# Recognition of 4a-hydroxytetrahydrobiopterin dehydratase by a nanobody

The starting design was a nanobody (VHH) modelled against 4a-hydroxytetrahydrobiopterin dehydratase from Gammaproteobacteria, with its three CDR loops lying across a helix, a strand and the neighbouring loops. Every structure and outcome described here was predicted by computation, not measured.

Target sequence: MAISDLSFQSDPITVRIKPPQLDSFLPELSEWQIEGLSIASLVRDFRCDNFLGAMALAEKVSALAEKYNHHPELTITWGNLRVSWWTHTASGITSNDVYMAHQCDLMVQDN

Starting nanobody: QVQLQESGGGLVQAGGSLRLSCTTSGFTFEYYIMSWFRQAPGEEREFVGEISPAGSYTRYADSVKGRFTISRDNAKNTFYLQMNSLKTEDTAVYYCARANRLKGSRNPRDHDPWGQGTQVTVSS

The predicted pose of the binder on its target:
């Protein structure tokens, strides 16, 4: 029920996250937005000090993506990294995308 | 192509009830927090309330709490505002809006798109 109870599913997910499950995660995804018309994705902009800071964060997200073999779209601009998660096999947002978004949030809390 | 359309506004006597509807199209409605706002002449848009994707959570402005209820029907891409015990100070144009953040917001800036609005007039 809590986002921390969620586990990554290694098998391809073909079913989009359902509203009741999404409701249970809302308090913990406050920095994320949903974007896209036909294929929705979870999107967050991570503010950084400069271009190198955004690159360094992108490398950390890349390592996370390789660990789970689930990859985001990354857009780097001066002082910003935009990260987008979705699942191709479900043409939208699945529990794996929520999991990865949460892992990104934990990574930037790095204390 | 994303559209929000309010309906159900009108004139009602104080103490009466009115139900507004917001019909949507062009986006995956069931993923979004949806909100009602209102605007009286000469005032800024005021948060009325919001409803979570599944409807398990609602939040209301203090001025309407206990009198107004938000519900949604994801199969019809529609959500509603039931207004009971209406007061003259409830007179306003009512707007539906899609929240941009997964955790809702009372701030109009965190909403896009907006409906065109429907007038509610409460007479004594």
């Amino acid at each position: 029920m809590a986002i921390s109870d969620l586990s990554f599913q290694s098998d391809p997910i073909t079913v989009r996250i359902k509203p009741p499950q999404l409701d249970s995660f809302l308090p913990e995804l406050s920095e994320w937005q949903i974007e896209g018309l036909s294929i929705a994705s979870l999107v967050r902009d991570f503010r950084c000090d400069n271009f190198l800071g955004a690159m360094a964060l992108a490398e950390k997200v890349s390592a996370l993506a390789e660990k789970y073999n689930h990859h985001p779209e990354l857009t780097i601009t001066w002082g910003n990294l935009r990260v987008s998660w979705w699942t191709h096999t479900a043409s939208g947002i699945t529990s794996n995308d929520v999991y990865m978004a949460h892992q990104c949030d934990l990574m930037v809390q790095d204390n | 192509q994303v559209q929000l359309q309010e309906s159900g506004g009108g004139l009602v006597q104080a103490g009466g009830s009115l139900r507004l509807s917001c019909t949507t199209s062009g986006f995956t409605f069931e993923y979004y927090i949806m909100s009602w706002f209102r605007q009286a002449p000469g005032e800024e848009r005021e948060f009325v309330g919001e409803i979570s994707p599944a409807g398990s959570y609602t939040r209301y402005a203090d001025s309407v709490k206990g009198r107004f209820t938000i519900s949604r029907d994801n199969a019809k891409n529609t959500f509603y505002l039931q207004m009971n015990s209406l007061k003259t100070e409830d007179t306003a144009v009512y707007y539906c809006a899609r929240a941009n953040r997964l955790k809702g917001s009372r701030n109009p800036r965190d909403h896009d798109p907006w409906g065109q609005g429907t007038q509610v007039t409460v007479s004594s």

Residues are numbered sequentially along each chain, not by an antibody scheme.

CDR2 gathered around D23 in the target's helix. Binder S52 and S56 formed hydrogen bonds to this aspartate, as did the backbone at A54 and S56. Binder A54 also lay against target P19, P20 and D23, while its neighbour P53 rested on target L22, D23 and L26.

In CDR1, Y31 nestled among target R16, L22, I34, A40 and I93, and binder E30, Y32 and I33 met target P19, I34 and L26, respectively. From CDR3, L102 reached a hydrophobic patch of target L26, L29, W32, I34 and L42 and shared a main-chain hydrogen bond with W32. Binder K103 touched target S30.

Each candidate was made by swapping binder residues in the working design, the best one so far, and was compared with it.

## A54R

The A54R candidate scored far below the starting design. Alanine had fitted its methyl group against target P19, P20 and D23, whereas the arginine version could not be placed reliably. An aspartate nearby might seem to invite a positive charge, but a long side chain probably suited this close approach to the helix poorly.

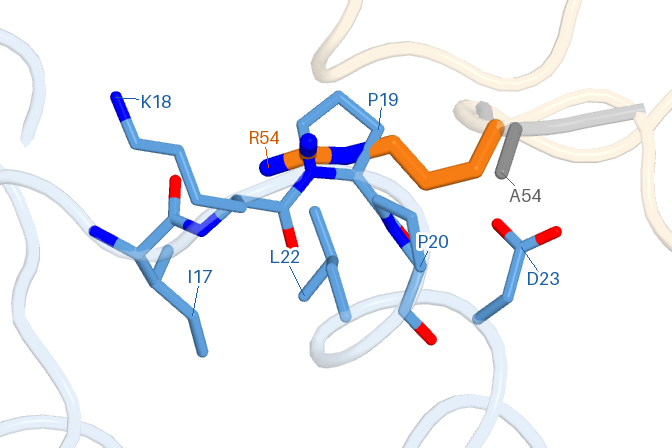
A54R laid onto the earlier design's pose, with the old side chain gray, the new one orange and target residues, including P19, P20 and D23, blue. The close-ups each come from a single predicted structure, whose polar contacts are dashed; some don't hold up in repeat predictions, and the text doesn't count them.

## A54S

With A54S, the nanobody ranked far lower. Serine added only a hydroxyl, yet no dependable pose remained. Burying a polar group beside target P19 and P20 may have been costly, although no contacts were available to confirm this.

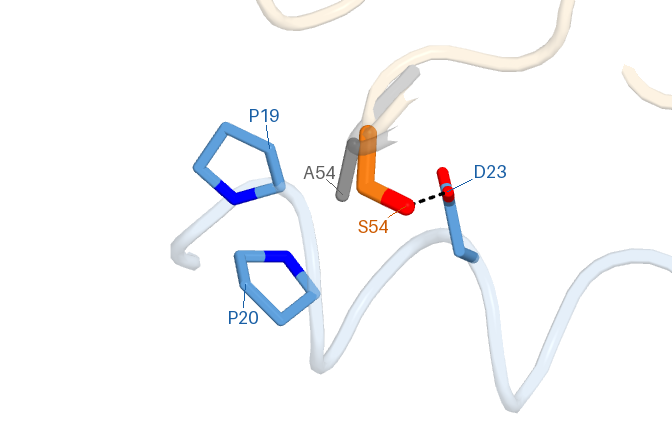
A54S beside target P19, P20 and D23.

## P53R+G55K

Together, P53R+G55K ranked far worse than the working design. Proline had covered target L22, D23 and L26, and glycine had only grazed D23. With two long, positive side chains in their place, the binding geometry became uncertain, and this candidate alone could not show which swap was responsible.

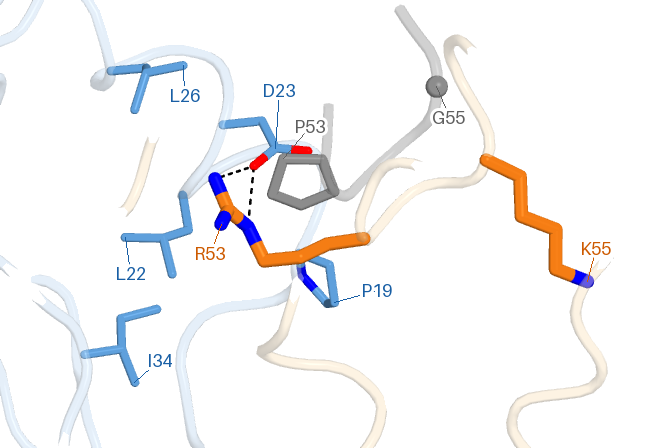
P53R+G55K with target P19, L22, D23, L26 and I34.

## P53Y

The P53Y candidate scored about level with the working design and was not carried forward. Tyrosine kept target L22 and D23, exchanged L26 for P19, and added a backbone hydrogen bond to D23. Elsewhere, binder A54 lost its packing against D23, and binder L102 lost its hydrogen bond with target W32. Gains and losses apparently cancelled.

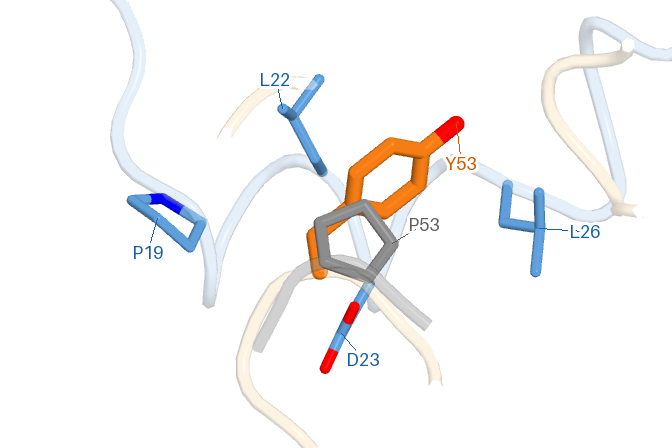
P53Y next to target P19, L22, D23 and L26.

## E30F+A54N

The combination E30F+A54N ranked lower. Phenylalanine met target P19 as glutamate had, and asparagine preserved alanine's contacts with target P19, P20 and D23. Binder T28 gained a hydrogen bond to target R16, while binder P53 parted from target L26. These modest shifts did not clearly explain the decline.

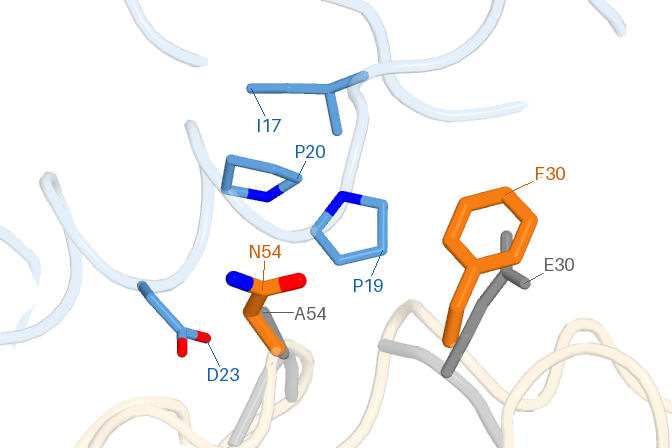
E30F+A54N with target I17, P19, P20 and D23.

## Y32T+L102Y

A candidate carrying Y32T+L102Y scored below the working design. Threonine gave up the contact with target I34. Tyrosine at 102 stayed on the hydrophobic patch and reached target L22, but lost L42 and the main-chain bond with W32. Binder Y31 gained a hydrogen bond to the backbone of target I17 while leaving A40. Either the shorter residue at 32 or the bulkier one at 102 could have loosened the fit.

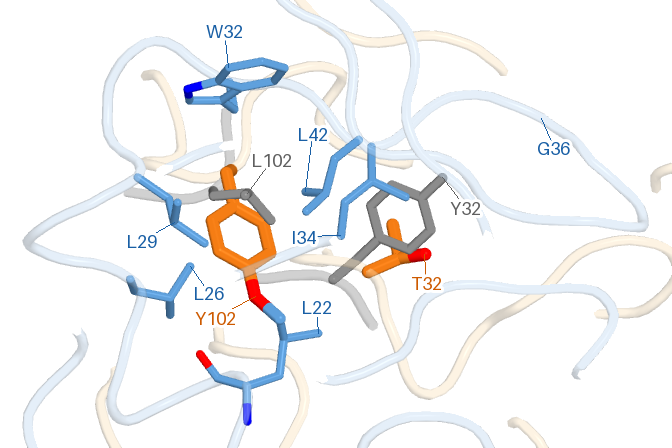
Y32T+L102Y among target L22, L26, L29, W32, I34 and L42.

## Y32L+S52N

The swaps Y32L+S52N ranked far lower. Binder Y32 had leaned on target I34 and binder S52 had hydrogen-bonded to target D23, but the new pair yielded no trustworthy complex. Asparagine can also donate a hydrogen bond, though its longer reach may have misplaced it. The loss of the aromatic ring could equally have mattered.

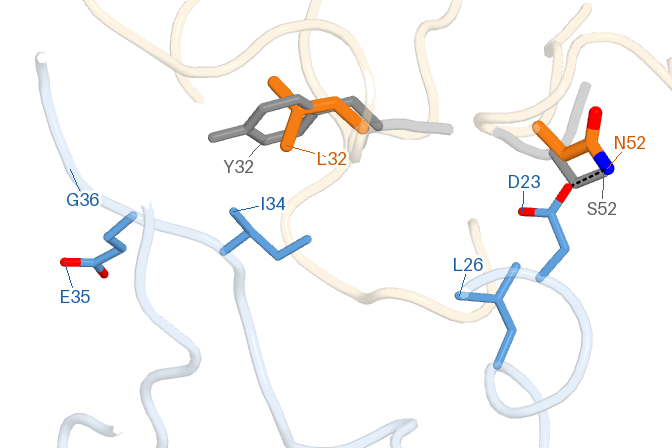
Y32L+S52N with target D23, L26, I34, E35 and G36.

## P53R

On its own, P53R scored far below the working design. Proline's seat on the helix gave way to an unsettled pose, so the earlier G55K had not been needed for a large drop. A charged, flexible side chain was plausibly a poor partner for target L22 and L26.

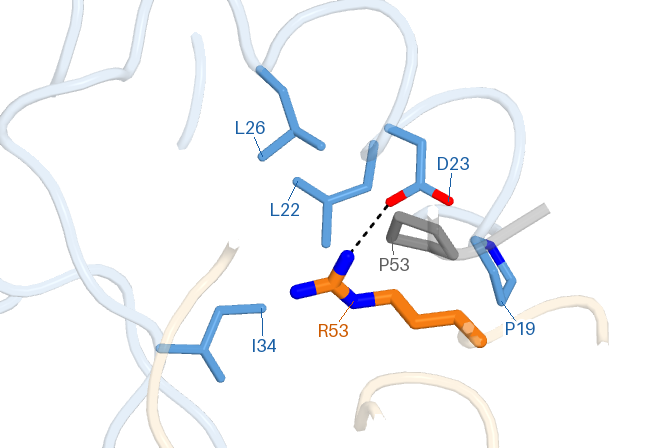
P53R near target P19, L22, D23 and L26.

## Y31F+A54F

The Y31F+A54F candidate ranked worse. Where tyrosine had contacted target R16, L22, I34, A40 and I93, binder F31 merely brushed I34. Binder F54 held on to target P19 and D23, including the backbone hydrogen bond, but lost P20. The missing hydroxyl may have unseated the ring at 31, or bulk at 54 may have shifted the nanobody.

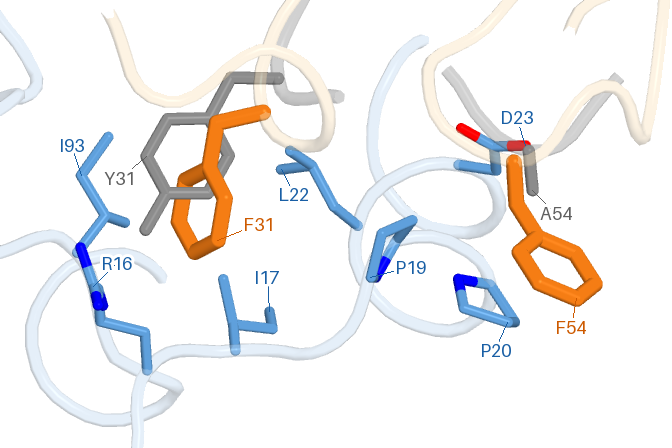
Y31F+A54F with target R16, P19, P20, L22, D23 and I93.

## Y31P+Y32R

With Y31P+Y32R, the candidate scored below the working design. Both tyrosines had lain against target I34, and without them the nanobody's position was uncertain. Proline restricts the backbone and arginine brings a charge, so neither was likely to reproduce the aromatic surface of CDR1.

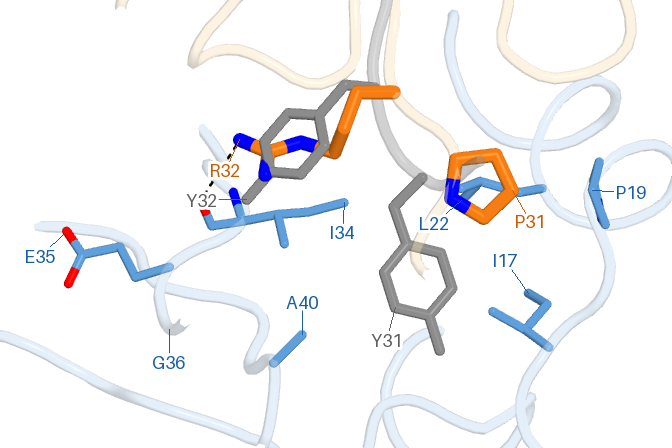
Y31P+Y32R near target I17, L22, I34, E35 and A40.

## Y31A+G55N

Pairing the swaps Y31A+G55N gave a candidate that ranked far worse. No credible placement emerged. Alanine removed the ring that had spanned target L22, I34 and I93, while asparagine replaced a glycine that scarcely met target D23 but may have helped CDR2 turn. Their effects could not be separated.

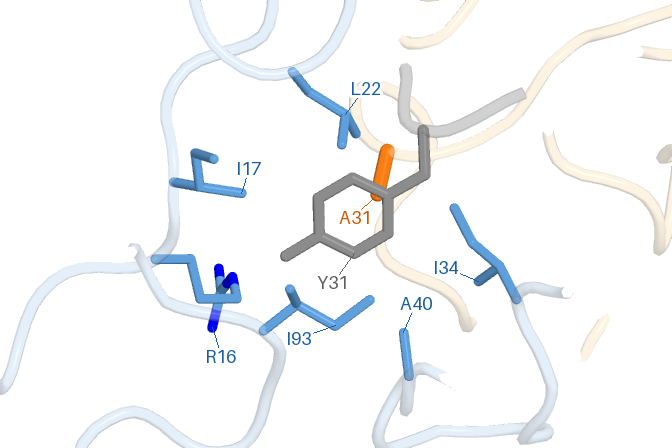
The Y31A swap amid target R16, I17, L22, I34, A40 and I93.

## P53A

The single swap P53A ranked far lower. Proline's contacts with target L22, D23 and L26 were replaced by no dependable arrangement. Since tyrosine had been tolerated and arginine had not, the position seemed to need a ring's broad surface against the helix more than proline's rigidity as such.

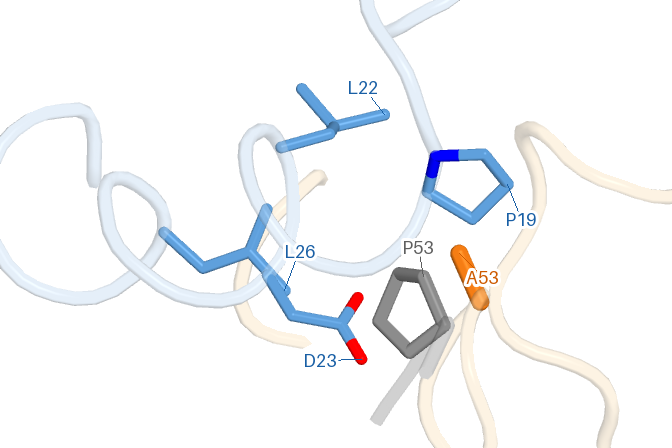
P53A beside target P19, L22, D23 and L26.

## K103R+R109K

The K103R+R109K candidate scored far above the starting design and became the working design. Arginine at 103 kept lysine's contact with target S30 and added a salt bridge to target E31, an interaction well suited to its flat guanidinium group. Binder Y31 also gained a hydrogen bond to the backbone of target I17. Position 109 had no lasting target contact before or after, which made the salt bridge the likelier explanation, but neither swap was tested alone.

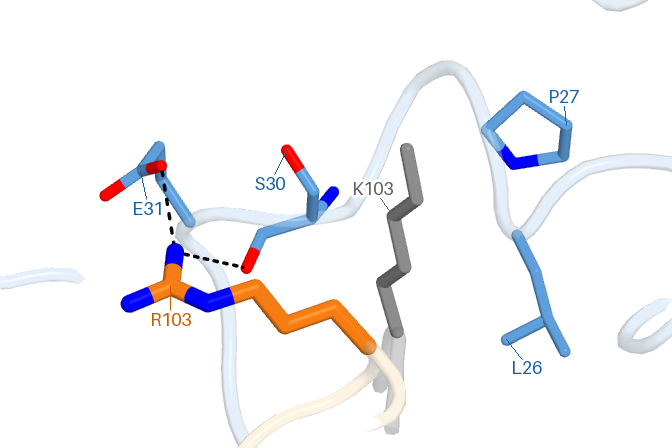
The K103R swap with target L26, P27, S30 and E31.

## A54V+Y57V

Against the new working design, A54V+Y57V ranked far worse. Alanine had sat close to target P19, P20 and D23, whereas binder Y57 had only skimmed D23. With two β-branched valines in CDR2, the complex was no longer well defined.

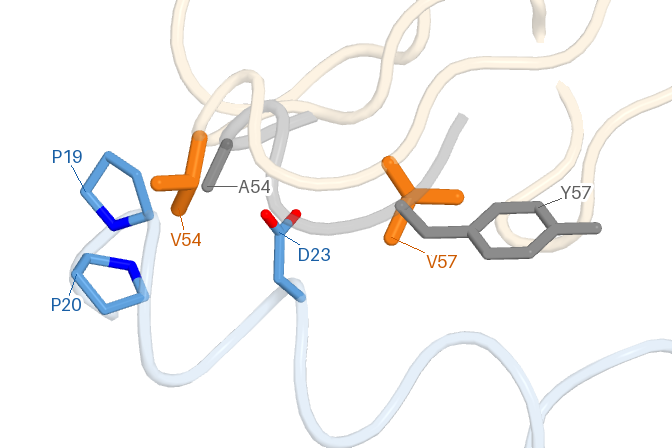
A54V+Y57V near target P19, P20 and D23.

## A54V

Taken alone, A54V scored far below the working design. The pose was again unresolved, showing that this swap sufficed without Y57V. Valine may have crowded target P19 and P20, but size could not be the whole story: small serine had also lost the pose, while asparagine and phenylalanine had kept one in lower-ranking pairs.

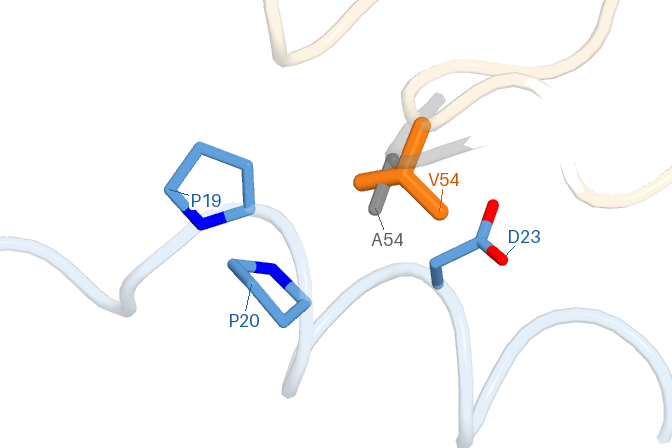
A54V beside target P19, P20 and D23.

## E30D+S56E

The candidate with E30D+S56E ranked far lower. Binder E30 had touched target P19 and binder S56 had hydrogen-bonded to target D23, but their replacements could not be located with confidence. Repulsion between the new glutamate and D23 was a reasonable suspect, though shortening residue 30 may have contributed.

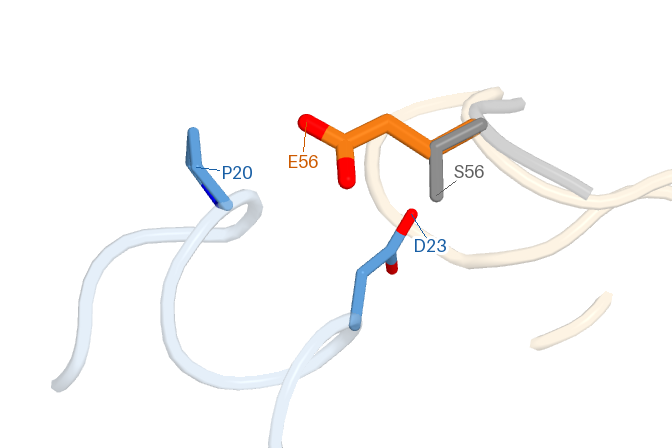
The S56E swap next to target P20 and D23.

## H111F

With H111F, the candidate ranked higher and became the working design. Neither histidine nor phenylalanine made persistent contact with the target, but binder R101 now rested against target E31. The more hydrophobic ring may have helped arrange CDR3, an indirect effect that the contacts could only suggest.

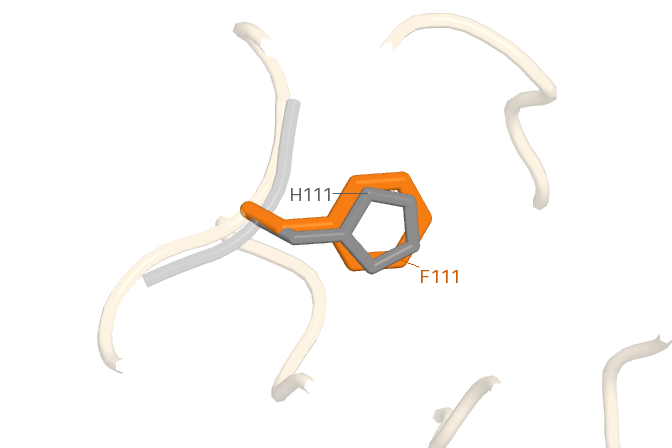
H111F, with no target residue close enough to be drawn.

## Y31D

The Y31D candidate scored far below the working design. Tyrosine had hydrogen-bonded to the backbone of target I17 and lodged among I17, L22, I34, A40 and I93. Aspartate left no reliable pose, probably because a short, charged side chain could neither fill this nonpolar site nor be buried in it cheaply.

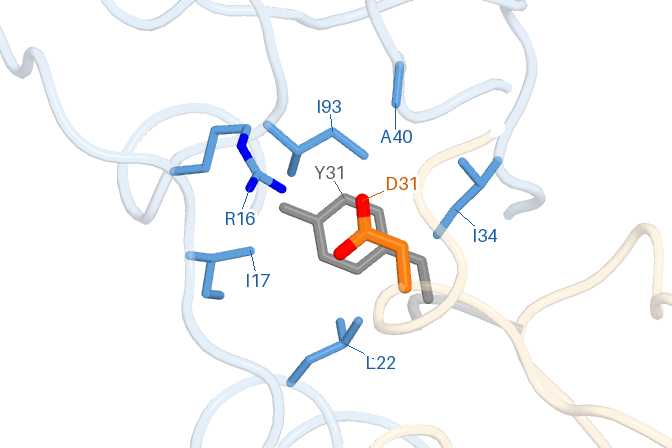
Y31D amid target R16, I17, L22, I34, A40 and I93.

## The final design and what the target wants

The best design overall carried K103R+R109K+H111F. It ranked far better than the start, and its interface was predicted with confidence.

Final nanobody: QVQLQESGGGLVQAGGSLRLSCTTSGFTFEYYIMSWFRQAPGEEREFVGEISPAGSYTRYADSVKGRFTISRDNAKNTFYLQMNSLKTEDTAVYYCARANRLRGSRNPKDFDPWGQGTQVTVSS

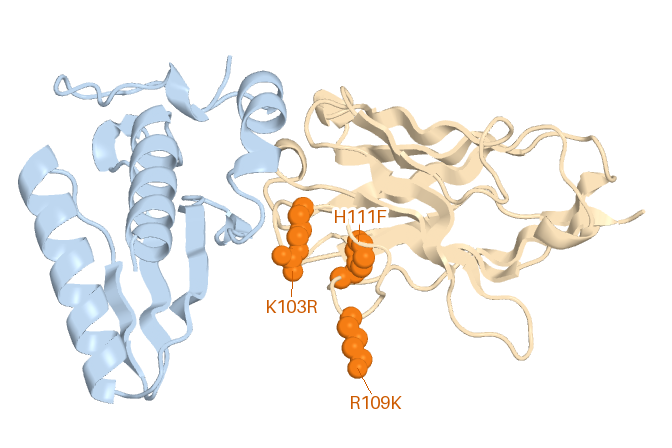
The whole final complex, with the target pale blue, the binder pale orange and the side chains that differ from the start as orange spheres.

At the target's helix, the predictions favored small, neutral hydrogen-bond donors around D23, supplied by binder S52 and S56. Alanine was preferred at binder position 54, where every candidate with a replacement ranked lower. Position 53 accepted a ring, either proline or tyrosine, against target L22.

On the hydrophobic surface around target I34, they favored tyrosine at binder position 31, combining broad packing with a hydrogen bond to target I17. Binder Y32 lay alongside, and binder L102 covered target L22, L26, L29, W32 and I34. Positions 32, 52, 56 and 102 were changed only in pairs, so their individual requirements remained less certain.

The predicted gains came from CDR3, facing target S30 and E31: a salt-bridging arginine at 103, introduced together with K109, and a phenylalanine at 111, away from the interface. The predictions argued against arginine at 53 or 54, alanine at 53, even conservative swaps at 54, loss of the tyrosine at 31 and, more tentatively, an acidic side chain beside target D23.